Our target was a bacterial CheW-like domain-containing protein: MKIQLIDESQFKQIKGIRQIIVHDHARKFASLDLDNLETLGLSWRSDLIEPLIMLSSDHSIAWIGVDQQLVALDLEQEKISVALPLNSNVVQILTSTSLTIVLTELELLLFNSDRSIRSIKGLPDIGSEILLQGTNLIVNLLEGNSLILDIETGIFKEPAMASFF

We compared variants of this 79-residue minibinder: LREELDELAALAREVARDLGDEELEAEFELENGERITARITPYGSPSAPGHRRYIVQAKSMADGADPIVFVVTVPVSAR

In silico complex, binder last:
Amino acid sequence: MKIQLIDESQFKQIKGIRQIIVHDHARKFASLDLDNLETLGLSWRSDLIEPLIMLSSDHSIAWIGVDQQLVALDLEQEKISVALPLNSNVVQILTSTSLTIVLTELELLLFNSDRSIRSIKGLPDIGSEILLQGTNLIVNLLEGNSLILDIETGIFKEPAMASFF
Amino acid sequence: LREELDELAALAREVARDLGDEELEAEFELENGERITARITPYGSPSAPGHRRYIVQAKSMADGADPIVFVVTVPVSAR
């Protein structure tokens, strides 16, 4: 799997059905090569970010996020399994054996291994980072506080906290 | 890759036209005869004024099919 920055002319040469992420007024473009497969295209607006690409644990799914677009691609079937224009920018994608967790600035999205939605949670402030420790998902916010989500129950706990090191 | 979504999206938009803030489960039949169940759930603020967004989780009724998840955008009806 390789990602390469390209220009708009090169992006437009990629077949439309293989342009898996497209943004209006895009200024950044990339090609994505998935082993002996035809090239995929990505386009986005922000100058200072790169696409996030995470494979599922068994490497059968590629999760791709940039700006406000999220895609999950089934690599065996060569099909889009998830295609979501989100409400805020993708910050992080975290894959485990049973879940995929997507942090955006204002939301937390949990997907089951079959890519169905397990949960979508709003955040009280901008999310900056997630970390999974067992069944506890630690969600760091820009304000400096953290939330803890129990990924089995989908319920937020008291912050586990700053005493940790 | 994206052609599979266009037919489902068109069907989902038709059903979601008057849905408002409610969730809906629906069945669709594709042109090839395939039967699809879908759950349609309101999602976030509209990307444009006067529109609503819905997450669609659609699954073939065939054995062992994985769902496909996408978003449709519809105009807000005068309801």

The site centered on an exposed target strand running from Glu78 to Pro85, with Asn87 just beyond it and the loop from Asp114 to Ile117 alongside. The binder paired its fourth strand with that target strand, while its third strand and loops met the surrounding surface. All structures and outcomes here came from a computational prediction, and real binding may differ.

We began with D66Y, I68Y and V71Y. Binder Asp66 had formed a salt bridge with target Arg115, Ile68 had touched Ser81, and Val71 had rested against Leu84 and Pro85. Predicted affinity fell. Tyr66 found new partners, including target Lys79, but the salt bridge disappeared, as did binder Arg53's hydrogen bond to Pro85. Those losses may have outweighed the added packing.

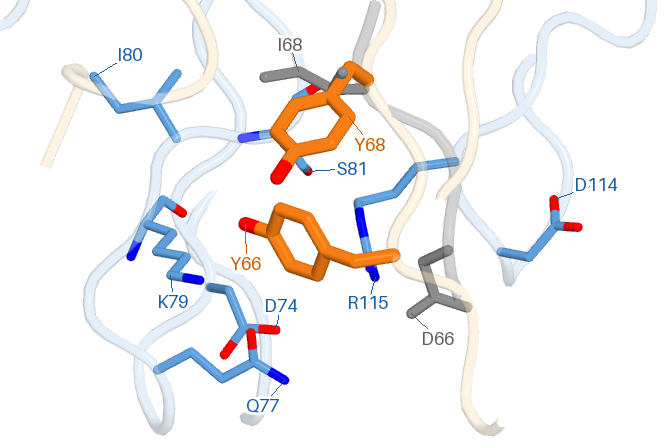
D66Y and I68Y are shown near target Lys79, Ser81 and Arg115, with old side chains gray, new ones orange and target residues blue. Here and below, any dashes link polar atoms that lie close in one sampled model; only those that persist from model to model count as bonds in the text.

The next candidate, Q57V, replaced a third-strand glutamine that touched target Ile117 and hydrogen-bonded to its backbone. It underperformed the start in silico. Valine made no lasting contact, presumably being too short to reach, and its side chain could not hydrogen-bond.

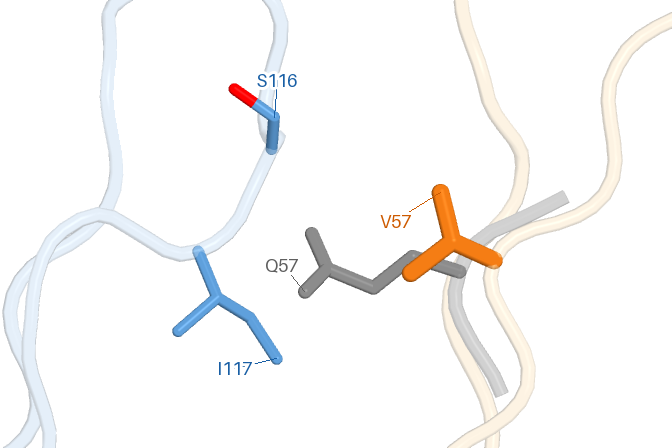
Q57V appears beside target Ser116 and Ile117.

G44P changed a loop glycine that only grazed target Asn87. The modelled interaction got stronger, making this candidate the current lead. The backbone at Pro44 now hydrogen-bonded to Asn87. Proline restricts backbone motion, so it may have held the loop in a suitable shape.

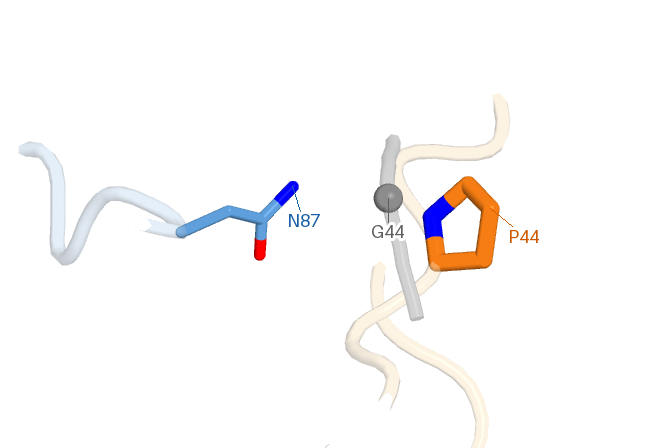
G44P is shown with target Asn87.

On that background came R53A, Q57G and V71I. Arg53, on the binder's third strand, had hydrogen-bonded to target Pro85 and Asn87, Gln57 had bonded to Ile117, and Val71 had touched Pro85. The predicted loss was large. Ile71 reached target Leu84, but neither Ala53 nor Gly57 kept a stable contact, making the missing hydrogen bonds the likeliest cause.

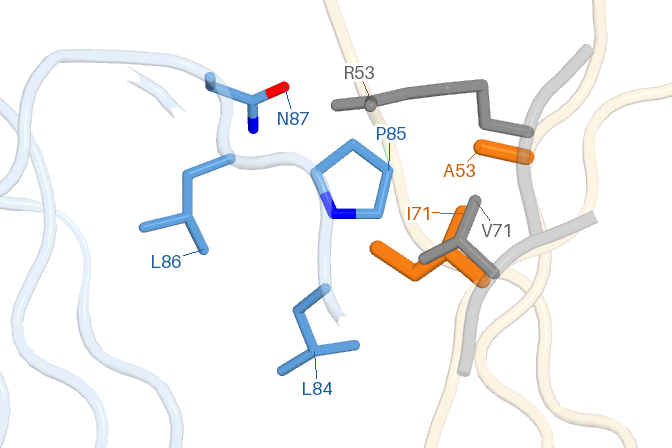
V71I and R53A are drawn with target Leu84 through Asn87.

Another candidate paired P44Y, at the loop's bond to target Asn87, with V71F, against target Pro85. Predicted affinity dropped sharply. Both contacts survived, although binder Tyr43 lost its packing against target Leu86. A looser loop or an awkward aromatic ring could have been responsible; the contacts did not settle it.

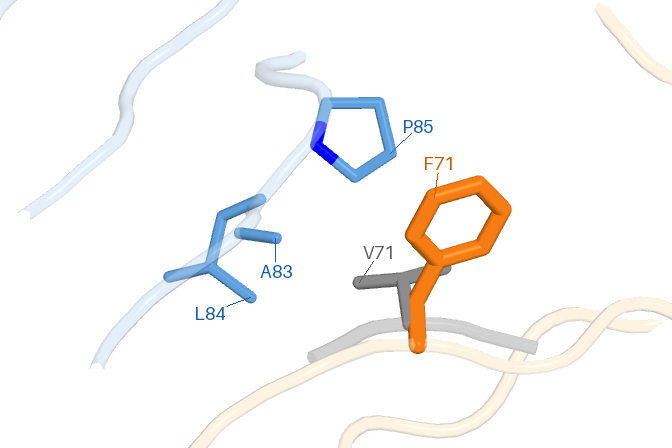
V71F appears with target Ala83, Leu84 and Pro85.

P44T, P46R and D66R altered two loop prolines near target Asn87 and the aspartate paired with target Arg115. The combination was computed to be strongly unfavorable. Arg66 formed a salt bridge with target Asp74 but brought positive charge close to Arg115, and binder Tyr43 lost much of its packing. Both repulsion and loop flexibility may have contributed.

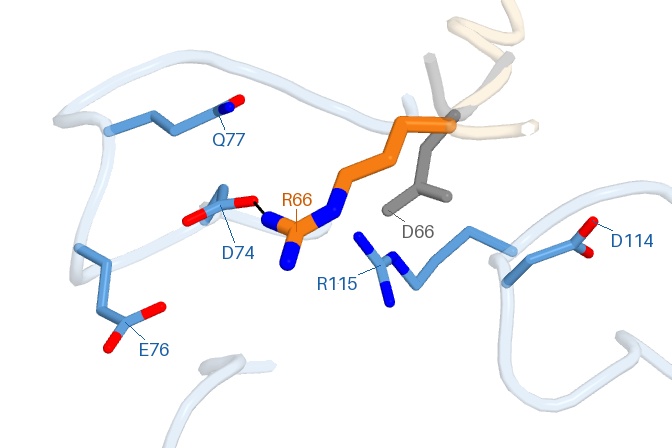
D66R is shown among target Asp74, Asp114 and Arg115.

F70W enlarged a fourth-strand residue that merely brushed target Ala83 and Leu84. Predicted affinity stayed about level, and the current lead was kept. Tryptophan remained just as peripheral, suggesting that this side chain had little role at the interface.

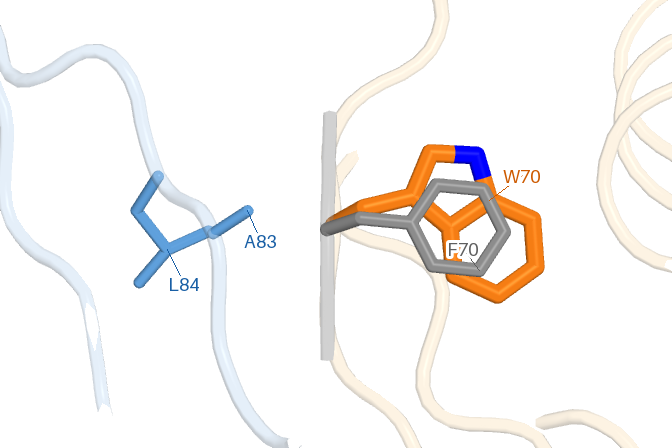
F70W is drawn near target Ala83 and Leu84.

Next door came V69M. Binder Val69 had made backbone hydrogen bonds with target Ser81 and Ala83 while nestling against Val82, Leu84 and Ile117. The modelled interaction became much weaker. Methionine kept all of this and even reached target Phe111, but the salt bridges from binder Glu4 and Asp66 were lost. Perhaps the longer side chain shifted the binder's seating.

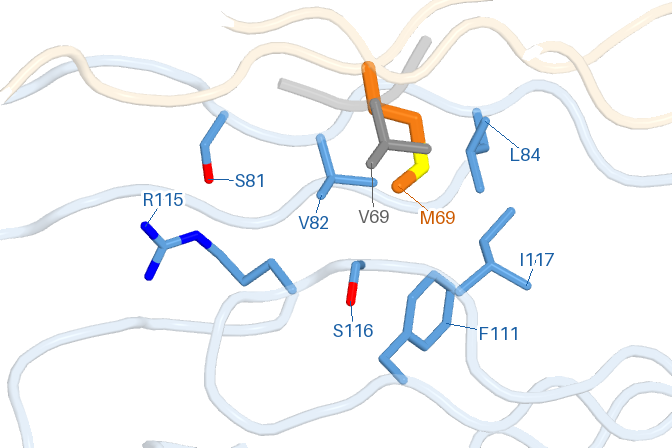
V69M appears among target Val82, Leu84, Phe111 and Ile117.

A62E, P67Y and F70V came together. Binder Ala62 had no regular partner, Pro67 lay against target Asp114 and Ser116, and Phe70 skimmed the target strand. The result was a predicted loss. Tyr67 gained backbone hydrogen bonds to target Ser81 and Asp114, while binder Tyr43 and Pro44 lost contacts with Asn87, possibly a poor trade.

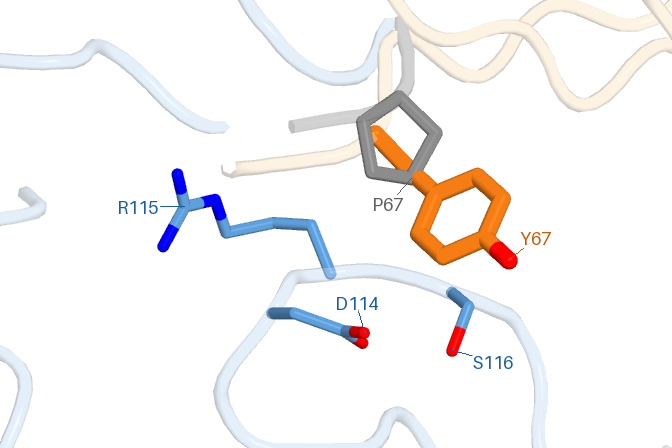
P67Y is shown beside target Asp114, Arg115 and Ser116.

What about Y43N? This loop tyrosine had packed against target Leu86, Asn87, Glu107 and Ile120, also hydrogen-bonding to Glu107. Predicted affinity fell steeply. Asparagine held none of those contacts, and neighboring Pro44 lost its bond to Asn87. The ring apparently both covered the target and positioned the loop.

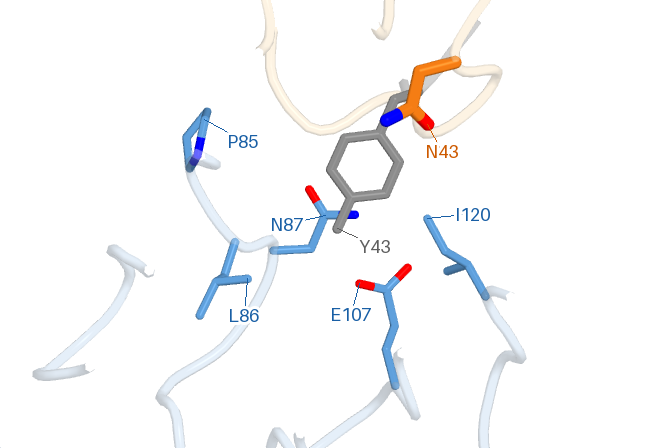
Y43N is drawn with target Leu86, Asn87, Glu107 and Ile120.

I55F and Q57W changed two third-strand residues touching target Ile117, while P67N replaced the proline against target Asp114 and Ser116. In silico, this candidate badly underperformed the current lead. Phe55 added packing and Asn67 added hydrogen bonds, but Trp57 lacked the bond to Ile117, and binder Tyr43 lost its bond to target Glu107. Extra bulk may have displaced established contacts.

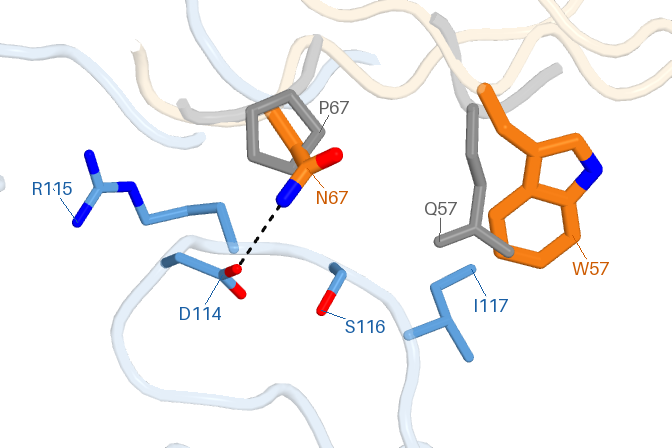
P67N and Q57W appear along target Asp114 through Ile117.

Then came L5M and Q57Y. Leu5, in the binder's helix, had scarcely reached target Ala83, while Gln57 held Ile117. A large predicted loss followed. Met5 packed against target Ile80 and Ala83, and Tyr57 shifted to Arg115 and Ser116. Like every other replacement for Gln57, it gave up the bond to Ile117's backbone, a plausible common cause.

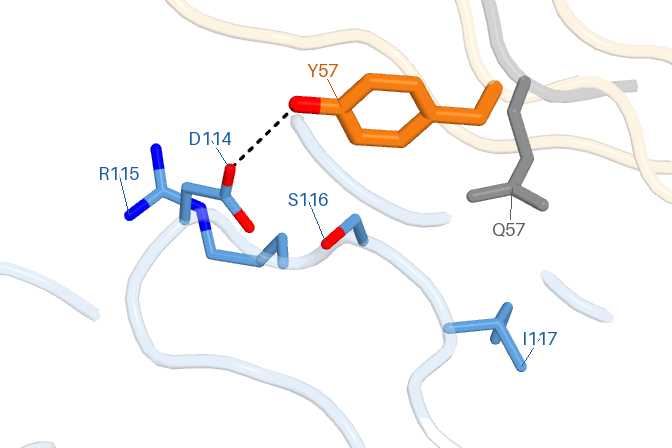
Q57Y is shown with target Arg115, Ser116 and Ile117.

R53H, P67Y and V69Y changed the binder's links to target Pro85 and Asn87, to the Asp114 loop, and to the central strand, respectively. Together they were computed to be highly unfavorable. No reliable bound arrangement emerged, so contacts could not explain the result.

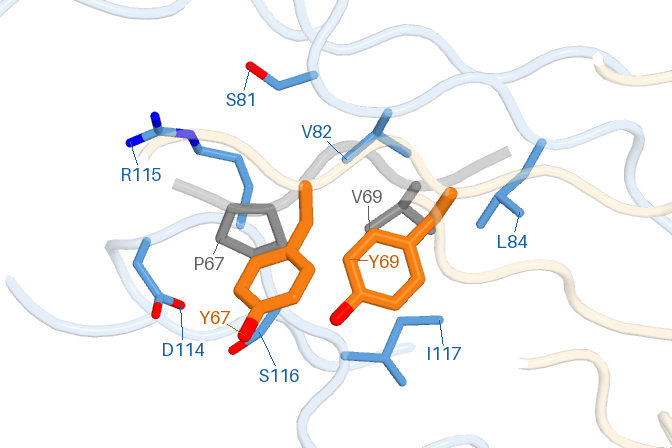
V69Y and P67Y are drawn with target Val82, Leu84, Asp114 and Ile117.

L5I and V71M revisited the helix residue grazing target Ala83 and the strand residue on target Pro85. Predicted affinity rose, and both swaps joined G44P in the current lead. Ile5 now touched target Ile80, Met71 covered Leu84 as well as Pro85, and binder Tyr43 gained hydrogen bonds to Asn87. Flexible methionine may have fitted this hydrophobic patch comfortably, though neither swap was tested alone.

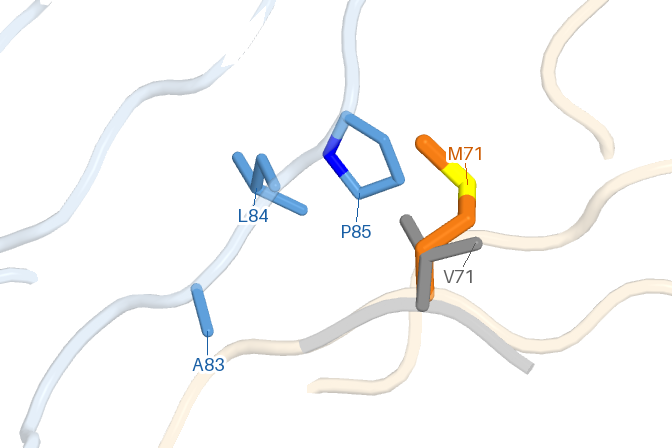
V71M appears beside target Ala83, Leu84 and Pro85.

D18R and L24A altered helix and first-strand residues that had no persistent target contact. The modelled interaction was essentially unchanged, and neither swap was kept. The new side chains also stayed off the interface, which probably explained the indifference.

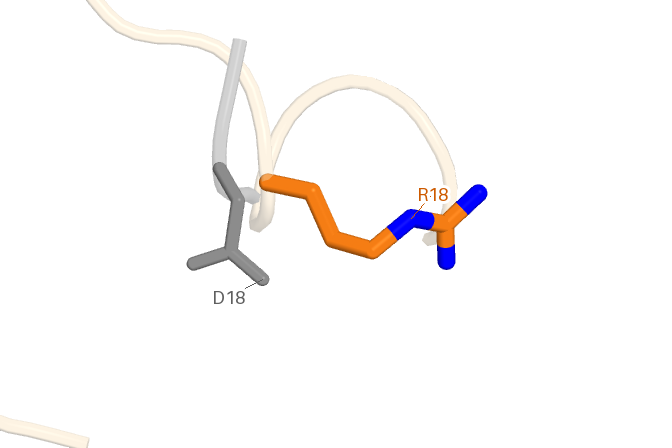
D18R is shown with no target residue close enough to draw.

D18R returned alongside E4D and V76A. Of the original residues, only the helix's Glu4 had engaged the target, through a salt bridge with Lys79. This candidate outperformed the current lead in silico and replaced it. Asp4 hardly reached Lys79, and Arg18 and Ala76 had no stable partners. Elsewhere, binder Ser47 gained packing and a hydrogen bond with target Asn87, while binder Ser45 lost its bond there and Ile5 left target Ile80. These mixed changes did not clearly explain the gain.

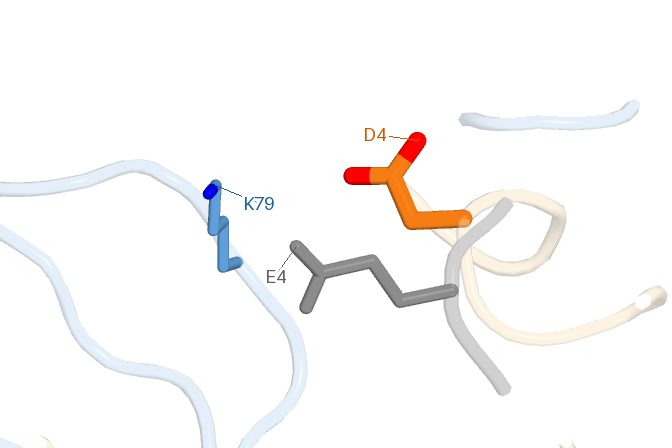
E4D is drawn next to target Lys79.

That candidate was the best overall, carrying E4D, L5I, D18R, G44P, V71M and V76A, with predicted affinity far above the start. Its sequence was: LREDIDELAALAREVARRLGDEELEAEFELENGERITARITPYPSPSAPGHRRYIVQAKSMADGADPIVFMVTVPASAR

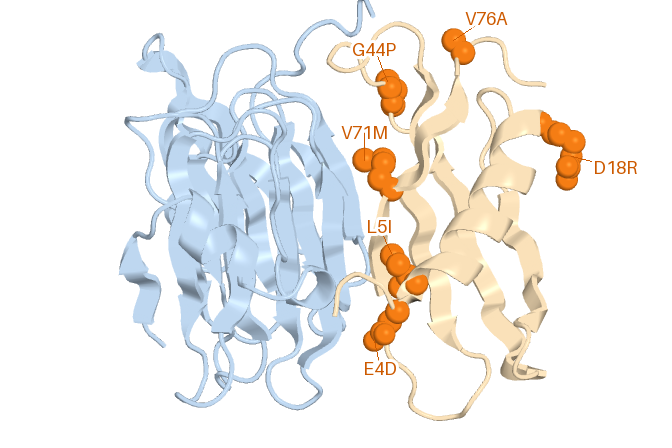
The whole final complex shows the target in pale blue, the binder in pale orange, and side chains differing from the start as orange spheres.

So what did this target want? The predictions favored strand pairing through a compact Val69, with hydrophobic Ile55 and Met71 around target Leu84. They favored an aromatic, hydrogen-bonding Tyr43 beside a rigid Pro44, and long polar side chains reaching the target's backbone: Gln57 and, less certainly, Arg53. Binder Leu1, Arg2, Asp66 and Pro67 supplied further contacts, though none was tested alone.

The predictions argued against replacing Tyr43 with a small residue, enlarging Val69 or surrendering Gln57's hydrogen bond. Aromatic rings at binder position 71 also fared poorly, although only in combinations. Above all, they disfavored bulk that added contacts while disturbing these anchors.